# Reading the interface between a minibinder and a methyltransferase domain

Our starting design is a 68-residue minibinder, two helices joined by a long loop, and all three parts lie against its target, a methyltransferase type 11 domain-containing protein from Actinomycetes.

The target sequence: MTVPGPPREDVFADVAAAVLGPGPHSGADLLDVLAQMPAHPVDVVRAGDDLLPRLAHENGLEAALNAARLALRPGGLLVAAVPELDRLRRLRPTAPPPRVSGRGEARQVTVQLWDWAEDGSSYGLEVLQLARSAGRWELVRSVATRHQVLSKEQISEALTGAGFAAVQRLSPKEAGHPLPVWVAVAP

The starting binder: GYEGKSKAELDEIFREAHKKLKRKQGLDPDGDANYDPDDDTDFSNPDQYNDFMDRHWEAVYDKKLGRR

The predicted pose of the binder on its target:
């Protein structure tokens, strides 16, 4: 039996509290900042999951990090979970084990398929969700994205190059998060 | 604004934040600053590979079906 970790929102909030002191802290998700800059500077901008590798693949990472910095008050934080998959470049996995959820005719299967660029610098990710319907497996959802493979050094350089005043990395164990968490201070 | 904190003050704030987060996770707050057990993952070992990918599945791939 595994004990669940804290919800992911709590992890980012715990990091913000450790650096800025107790809240409340105003915040925005980076994806929302990119859609519409907040009317007032916020204390924390959050970027989770695979957003930064996607932006890097689209050549939009520098612009996105600049937008995050501008959305923050001076001394505010960007808090970003980032997969660091550079060690997988030689292995180039194509399909992790599928996940099955539910029971009987309510089962769903989720499959992820990875499509690595020839030089290993990026990969395509296709996530397929299948469900039972009338005794058949049917594809009910499919999402395809592409990601640049980022190392610790590349992430640090991108944050510093975007003008953040201090850049820190928290390992997954330290942060209590499945991914490493990066923290950067707006000047 | 930002000029309320010098580089030395920010370094101290982060040193203390690292300690606080390590204590919260049950880790030694004065432990090796750069140690990351994921750097030791042996991808040729199927159990370690599957564990690494499962954590990334939970963090990244489950949320793609929620459009984030």
């Amino acid at each position: 039996m595994t004990v669940p970790g804290p919800p992911r929102e709590d992890v980012f909030a715990d990091v913000a509290a450790a650096v800025l002191g107790p809240g409340p802290h105003s915040g925005a998700d980076l994806l929302d900042v990119l859609a519409q800059m907040p009317a007032h500077p916020v204390d924390v901008v959050r970027a989770g999951d695979d957003l930064l590798p996607r932006l890097a693949h689209e050549n939009g990472l520098e612009a996105a990090l600049n937008a995050a910095r501008l959305a923050l008050r001076p001394g505010g934080l960007l808090v970003a979970a980032v997969p660091e998959l550079d060690r997988l470049r030689r292995l180039r996995p194509t399909a992790p084990p599928p996940r099955v959820s539910g029971r009987g005719e309510a089962r769903q299967v989720t499959v992820q398929l990875w499509d690595w660029a020839e030089d290993g610098s990026s990969y395509g990710l296709e996530v397929l969700q299948l469900a039972r319907s009338a005794g058949r497996w049917e594809l009910v959802r499919s999402v395809a994205t592409r990601h640049q493979v980022l190392s610790k050094e590349q992430i640090s350089e991108a944050l510093t190059g975007a003008g953040f005043a201090a850049v820190q990395r928290l390992s997954p164990k330290e942060a209590g998060h499945p991914l490493p968490v990066w923290v950067a201070v707006a000047p | 604004g930002y000029e309320g904190k010098s580089k030395a003050e920010l370094d101290e704030i982060f040193r203390e934040a690292h300690k606080k987060l390590k204590r919260k996770q049950g880790l030694d707050p004065d432990g090796d600053a750069n140690y990351d057990p994921d750097d030791d993952t042996d991808f040729s070992n199927p159990d370690q590979y599957n564990d690494f990918m499962d954590r990334h599945w939970e963090a990244v791939y489950d949320k793609k079906l929620g459009r984030r």

All structures and binding effects here are computed estimates that experiments would have to confirm.

On the binder's first helix, Phe14 and Leu21 meet a hydrophobic surface that includes target Val15, Val19, Leu170 and Val185. The connecting loop offers aspartates to target Lys152 and Arg169. The second helix runs from target Leu88 and Leu91, past Trp114, to the strands bearing Val127 and Arg141. Each candidate is made from the best design so far, the incumbent, and compared with it.

## The second helix and the connecting loop

Is the F52W candidate predicted to hold onto the target as well as the starting design? Yes, about as well, so the incumbent stays. Binder Phe52, in the second helix, rests against target Leu85 and Leu88, and tryptophan keeps the same partners. The patch seems to accept either aromatic side chain without rewarding the larger one.

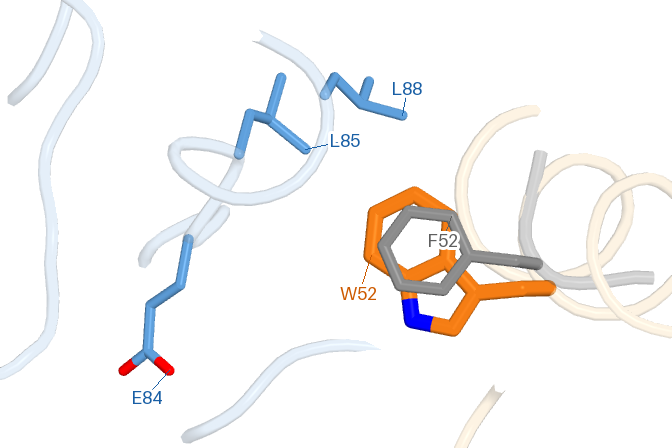
F52W beside target Glu84, Leu85 and Leu88, with the old side chain gray, the new one orange and target residues blue. The close-ups each come from a single predicted structure, whose polar contacts are dashed; only those that persist from model to model count as bonds in the text.

Is a candidate with R55V and D62E, both in the second helix, likely to gain or lose affinity? Likely neither, and the pair is not kept. Binder Arg55 hydrogen-bonds to the backbone of target Pro178, whereas valine simply leans against that proline. Binder Asp62 forms a salt bridge with target Arg99, but the longer glutamate finds no steady partner. Neither polar interaction appears essential in this combination.

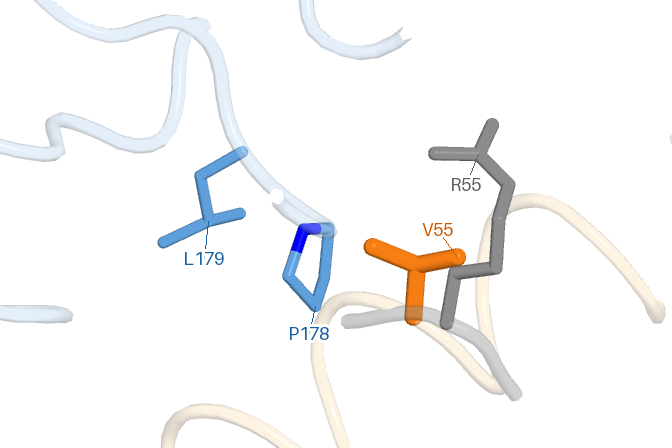
R55V with target Pro178 and Leu179.

Do L27A and L65F together raise, lower or preserve predicted binding? They lower it sharply. In the binder's loop, Leu27 lies against target Lys173, a contact the short alanine fails to maintain. Binder Pro37 loses that lysine too, and binder His18 and Gln25 no longer pack against target Glu174. On the second helix, Phe65 keeps leucine's neighbors, target Val127, Gln129 and Arg141, but lacks its backbone hydrogen bond to Arg141. This candidate alone cannot tell us which mutation is responsible.

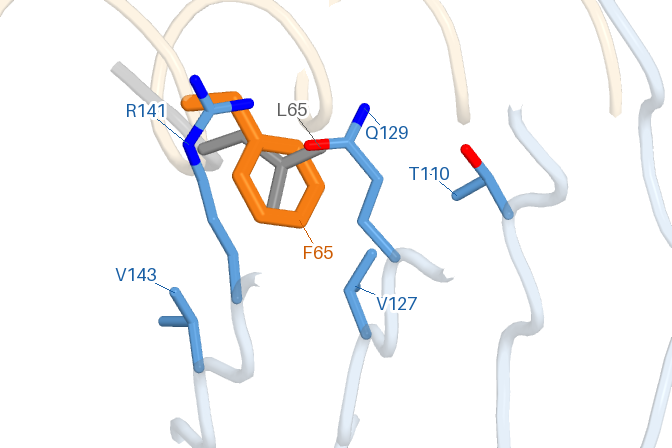
L65F among target Val127, Gln129, Arg141 and Val143.

With Y61T and L65S, is the binder expected to hold on as well as before? Yes, much the same, and the incumbent stands. Binder position 61 trades target Leu125 for Val127. Ser65 gives up leucine's contacts and only grazes target Arg8, while binder Lys64 loses its salt bridge to target Asp50. Since both side chains can shrink and turn more polar, bulk at these positions probably contributes little.

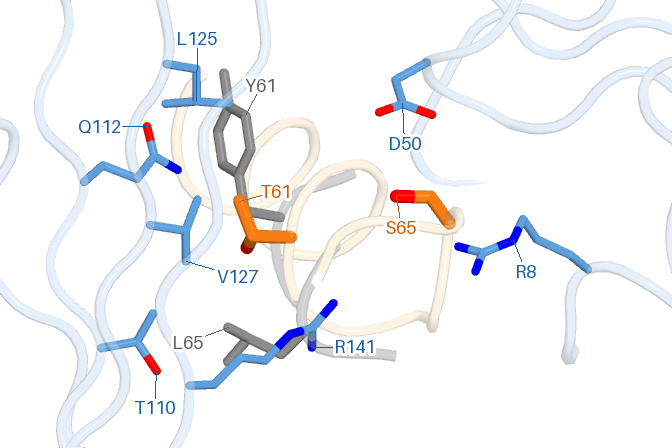
Y61T and L65S with target Arg8, Asp50, Leu125, Val127 and Arg141.

## Across both helices

Should we expect L21Q with D36P to gain affinity or lose it? The prediction is a large loss. Binder Leu21 nestles among target Val15, Ala18 and Leu170, where the polar glutamine makes no lasting contact. In the loop, Pro36 touches target Glu174 but cannot replace aspartate's salt bridge to target Arg169. The whole binder shifts, and its Ala17 leaves target Ala18 and Val19. Lost hydrophobic packing, lost charge pairing or a loop constrained by proline could each contribute.

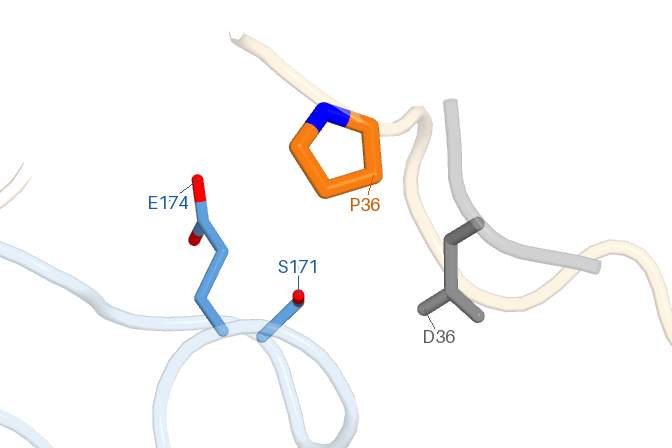
D36P near target Ser171 and Glu174, with the old binder laid onto the new pose.

What does L65F alone do to predicted binding? It preserves it, without displacing the incumbent. This time binder Phe65 retains all of leucine's contacts, including the backbone hydrogen bond to target Arg141, and also reaches target Val143. We can now infer that the earlier loss with L27A and L65F comes from removing binder Leu27, either by itself or in that combination.

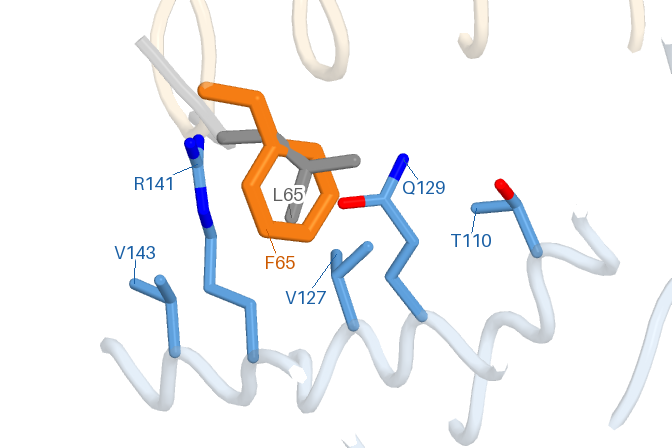
L65F on its own, among target Val127, Gln129, Arg141 and Val143.

Does the Y49I candidate, as modelled, still grip the target as well? Yes, about equally, so tyrosine stays. At this position in the second helix, both side chains touch target Leu91 and Pro93, which suggests that an aromatic ring is optional. Nearby, target Arg87 gains a salt bridge with binder Asp39 and loses a backbone hydrogen bond with binder Thr41.

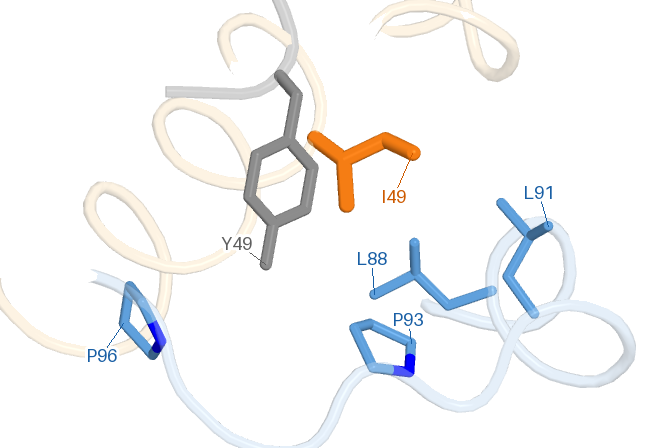
Y49I with target Leu88, Leu91, Pro93 and Pro96.

## Around the first helix and the N-terminus

Is K20F likely to add affinity or cost it? Probably neither, and it is set aside. Binder Lys20 touches target Ala18, and the phenyl ring finds only that same small partner. Farther away, binder Val60 and Lys64 pick up target Pro83 and Val143, respectively, to no evident benefit. Extra hydrophobic surface seems to achieve little where there is so little to cover.

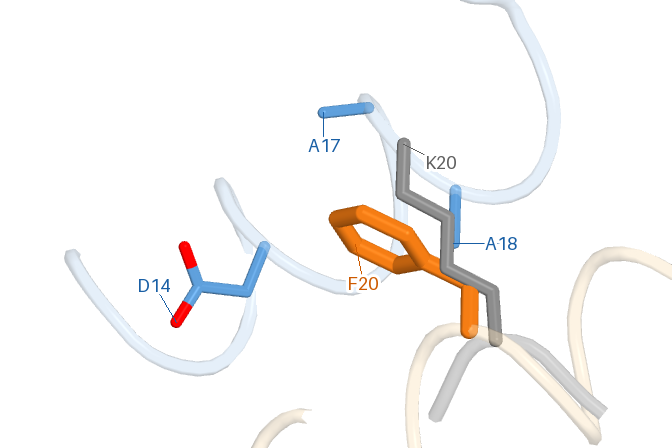
K20F beside target Asp14, Ala17 and Ala18.

Do Y2L and K22R raise, lower or preserve computed binding? They raise it, and this candidate becomes the incumbent. In the binder's N-terminal loop, Tyr2 touches target Ala165, whereas leucine settles against target Leu20, Gly75 and Val185. On the first helix, Arg22 keeps lysine's contact with target Glu174 and adds a salt bridge to it. A better hydrophobic fit and better charge pairing are both plausible causes, and we cannot divide the credit.

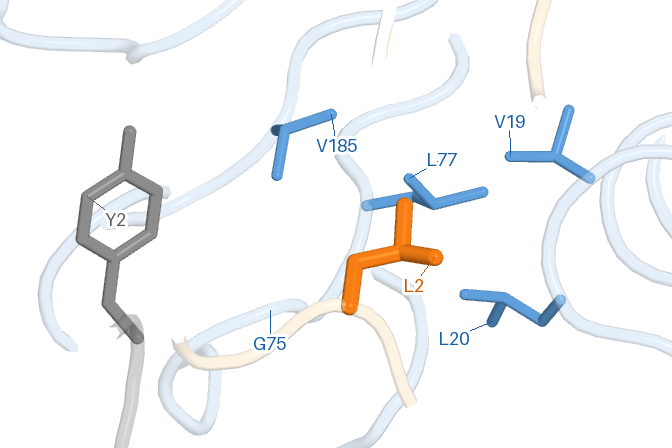
Y2L among target Leu20, Gly75 and Val185, with the old binder laid onto the new pose.

Would a candidate carrying L21D and R55V be expected to hold on as well as this incumbent? No, it is predicted to hold far less well, and it cannot be placed reliably on the target. That leaves us only the old contacts to reason from. Valine at binder position 55, beside target Pro178, is tolerated in an earlier pair, so suspicion falls on binder Asp21. It would put a charge against target Val15, Ala18 and Leu170, and burying a charge among nonpolar groups is usually costly.

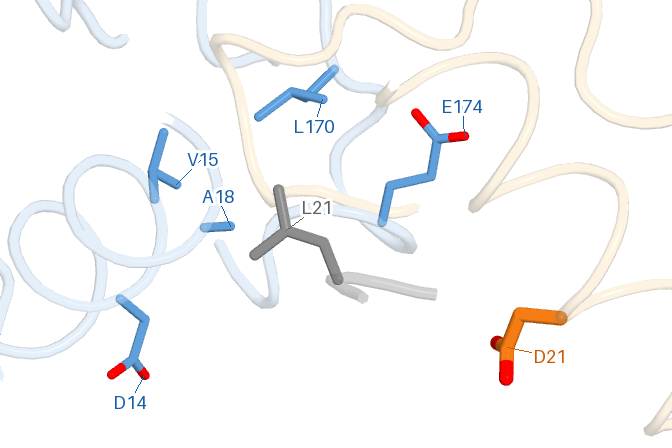
L21D near target Val15, Ala18 and Leu170, with the variant laid onto the earlier design's pose.

Is the charge reversal E3K likely to gain or lose affinity? Affinity probably holds, and the incumbent is unchanged. Binder Glu3, in the N-terminal loop, lies against target Pro74, as does lysine, and proline has no charge to favor either. New contacts from binder Tyr61 to target Thr110 and from binder Lys63 to target Asp49 bring no clear advantage.

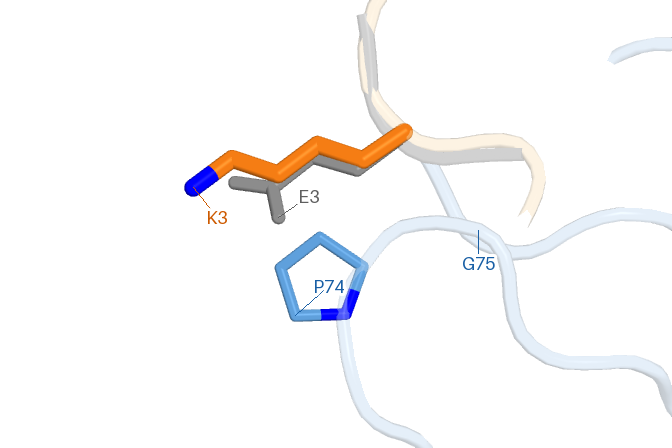
E3K beside target Pro74 and Gly75.

Does E3R move predicted binding up, down or not at all? It leaves it about level, so glutamate remains. Arginine also rests on target Pro74, with no changes elsewhere. Glutamate, lysine and arginine all have methylene groups below their charged tips, and those may be all this contact needs.

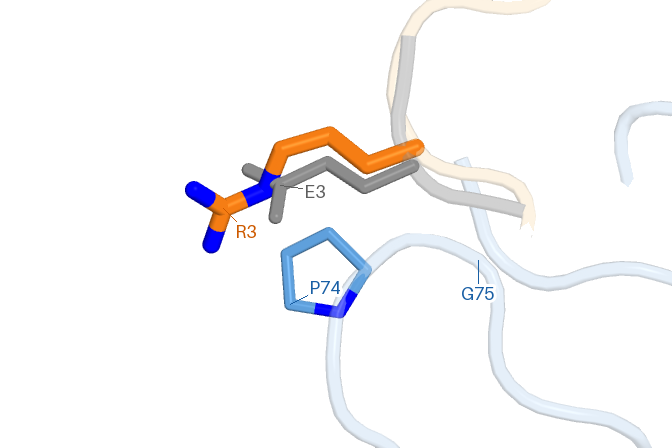
E3R beside target Pro74 and Gly75.

## The connecting loop and the helix ends

Is the A33P candidate predicted to hold the target as well as before? Yes, and even better, so it becomes the incumbent. Binder Ala33 only brushes target Glu174, and proline is just as lightly engaged with target Arg169 and Glu174. Elsewhere contacts come and go: binder His18 regains packing against target Glu174, for example, while binder Leu27 loses it. The contacts offer no clear explanation. Proline restricts the backbone and may steady the loop in a useful shape.

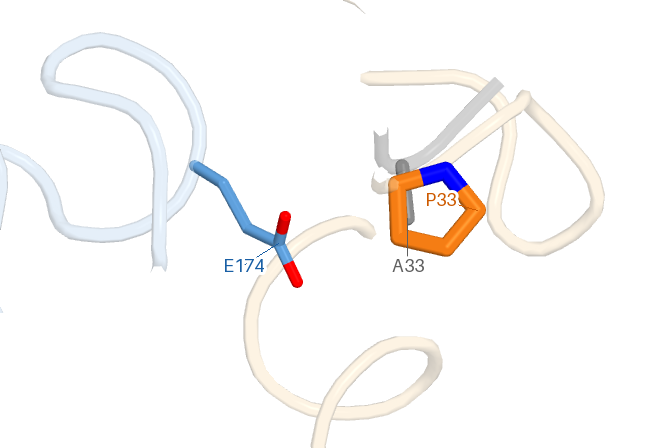
A33P near target Glu174.

Should L65I gain affinity or lose it? Likely neither, and leucine is retained. Near the end of the second helix, isoleucine keeps the contact with target Val127 and the backbone hydrogen bond to target Arg141, and now also rests against that arginine. Alongside the phenylalanine and serine candidates, this suggests that binder position 65 is permissive.

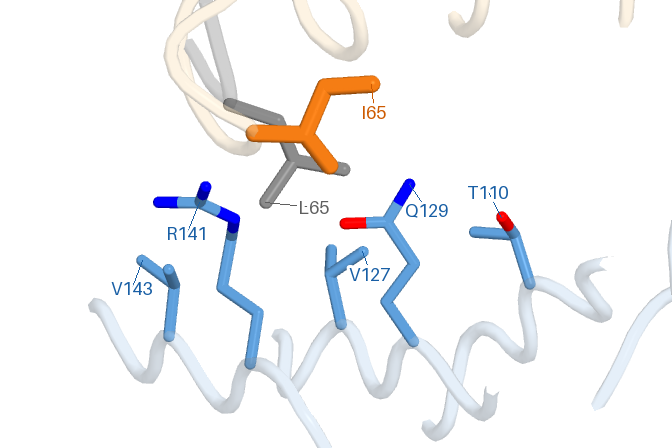
L65I among target Val127, Gln129, Arg141 and Val143.

Does K63A raise, lower or preserve modelled binding? It preserves it and is not carried forward. Binder Lys63, on the second helix, sits near the similarly charged target Arg8. Alanine removes that pairing and makes no stable contact of its own. Perhaps the repulsion is weak to begin with, as it can be between flexible side chains in water.

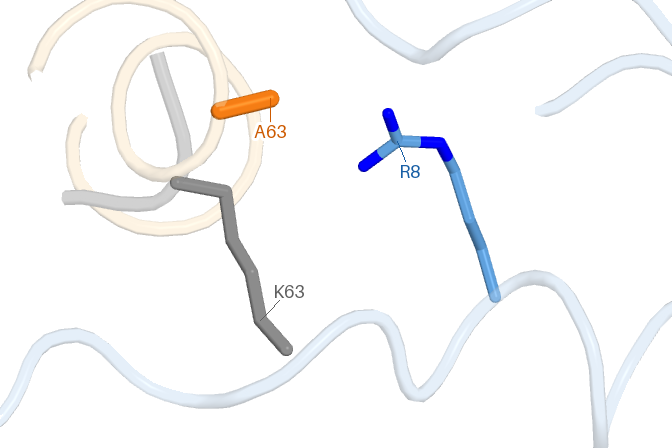
K63A near target Arg8.

Can we expect the F43Q candidate to hold on as well as the incumbent? No, it is predicted to hold less well. In the binder's loop, Phe43 lies against target Arg87 and Leu88, while glutamine touches target Leu88 and Leu91. Binder Val60 and Tyr61 also lose contacts, and gains elsewhere, including a salt bridge from binder Asp39 to target Arg87, do not compensate. A polar amide is probably a poorer match for these leucines than an aromatic ring.

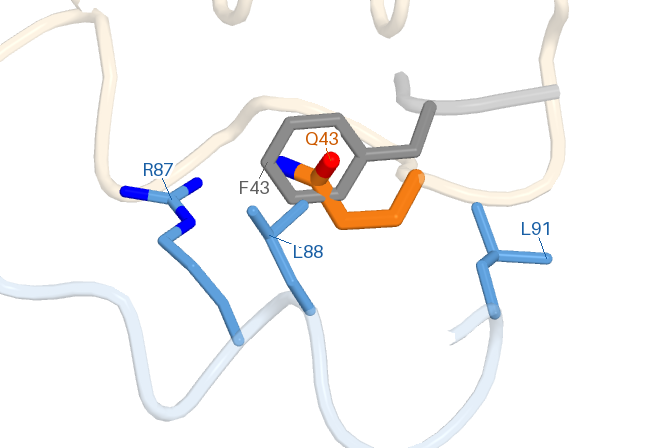
F43Q with target Arg87, Leu88 and Leu91.

Is T41I, in the same loop, likely to gain or lose affinity? It is likely to gain, and it takes over as the incumbent. Threonine and isoleucine make the same backbone hydrogen bond to target Arg87, so the local contact does not explain the result. Along the second helix, binder Trp57 and Lys64 now reach target Val127, and that lysine hydrogen-bonds to target Thr145, although other contacts lapse. The benefit may be indirect, arising from how the loop positions the helix.

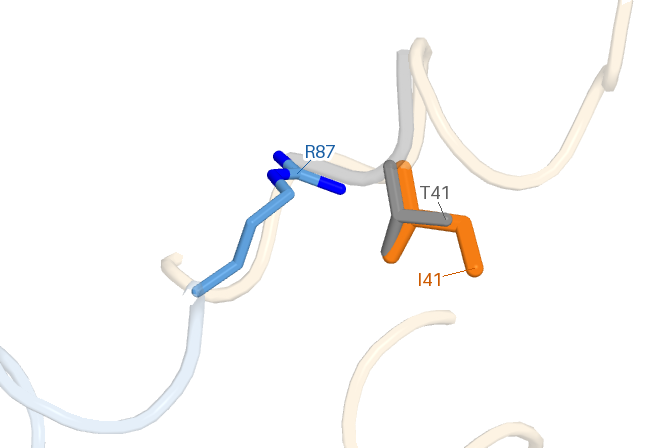
T41I beside target Arg87.

Do R22N and D38I strengthen, weaken or preserve predicted binding? They weaken it greatly, and the incumbent stays. On the first helix, the neutral Asn22 still touches target Glu174 but cannot form arginine's salt bridge. In the loop, Ile38 keeps aspartate's backbone hydrogen bond to target Arg87, while binder Asp36 now sits close to the similarly charged target Glu84. The missing salt bridge, a disturbed loop or both could be responsible.

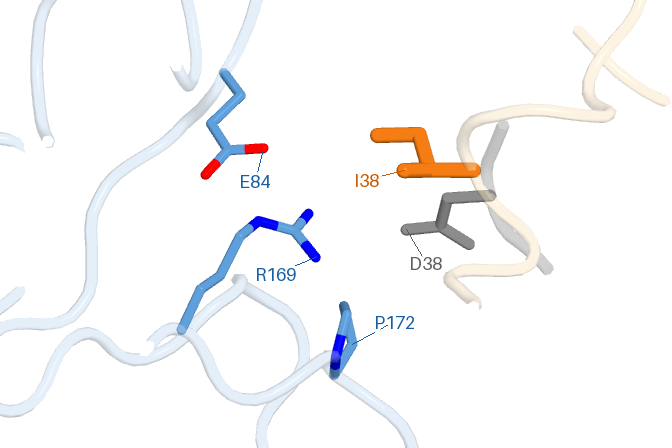
D38I with target Glu84, Arg169 and Pro172.

## The interface as a whole

The best design of the series carries Y2L, K22R, A33P and T41I. It is predicted to bind far better than the starting design, and its interface is modelled with confidence.

Its sequence: GLEGKSKAELDEIFREAHKKLRRKQGLDPDGDPNYDPDDDIDFSNPDQYNDFMDRHWEAVYDKKLGRR

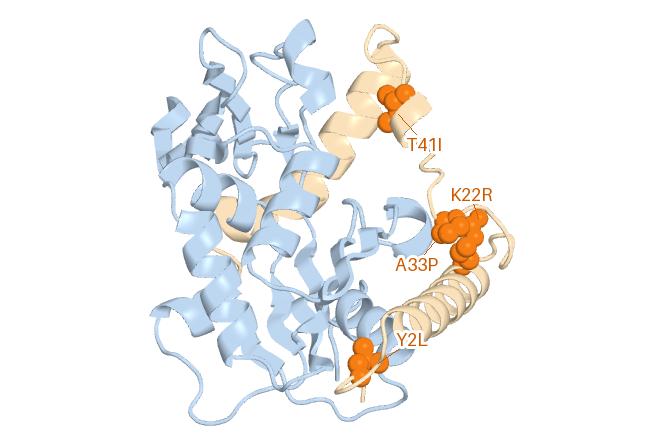
The whole final complex, with the target pale blue, the binder pale orange and the side chains that differ from the start shown as orange spheres.

So what does this target want from a binder? Around the first helix, the predictions favor hydrophobic side chains: binder Leu21 against target Val15, Ala18 and Leu170, and binder Leu27 reaching target Lys173. They also favor leucine at binder position 2 together with an arginine at 22 that pairs with target Glu174. In the connecting loop they prefer Pro33, Ile41 and Phe43, the first two perhaps for their effect on shape. Binder Phe14, His18, His56 and Trp57 are well engaged in the model, but no candidate tests them.

The second helix appears more forgiving. Binder positions 49 and 52 each accept another hydrophobic side chain, and positions 55, 61, 62, 63 and 65 tolerate substitution without predicted gain, as do 3 and 20 earlier in the chain.

The predictions argue against trimming binder Leu27 or making Phe43 polar. On the less direct evidence of paired mutations, they also discourage a polar or charged residue at binder position 21, and giving up the charged binder residues Arg22, Asp36 and Asp38.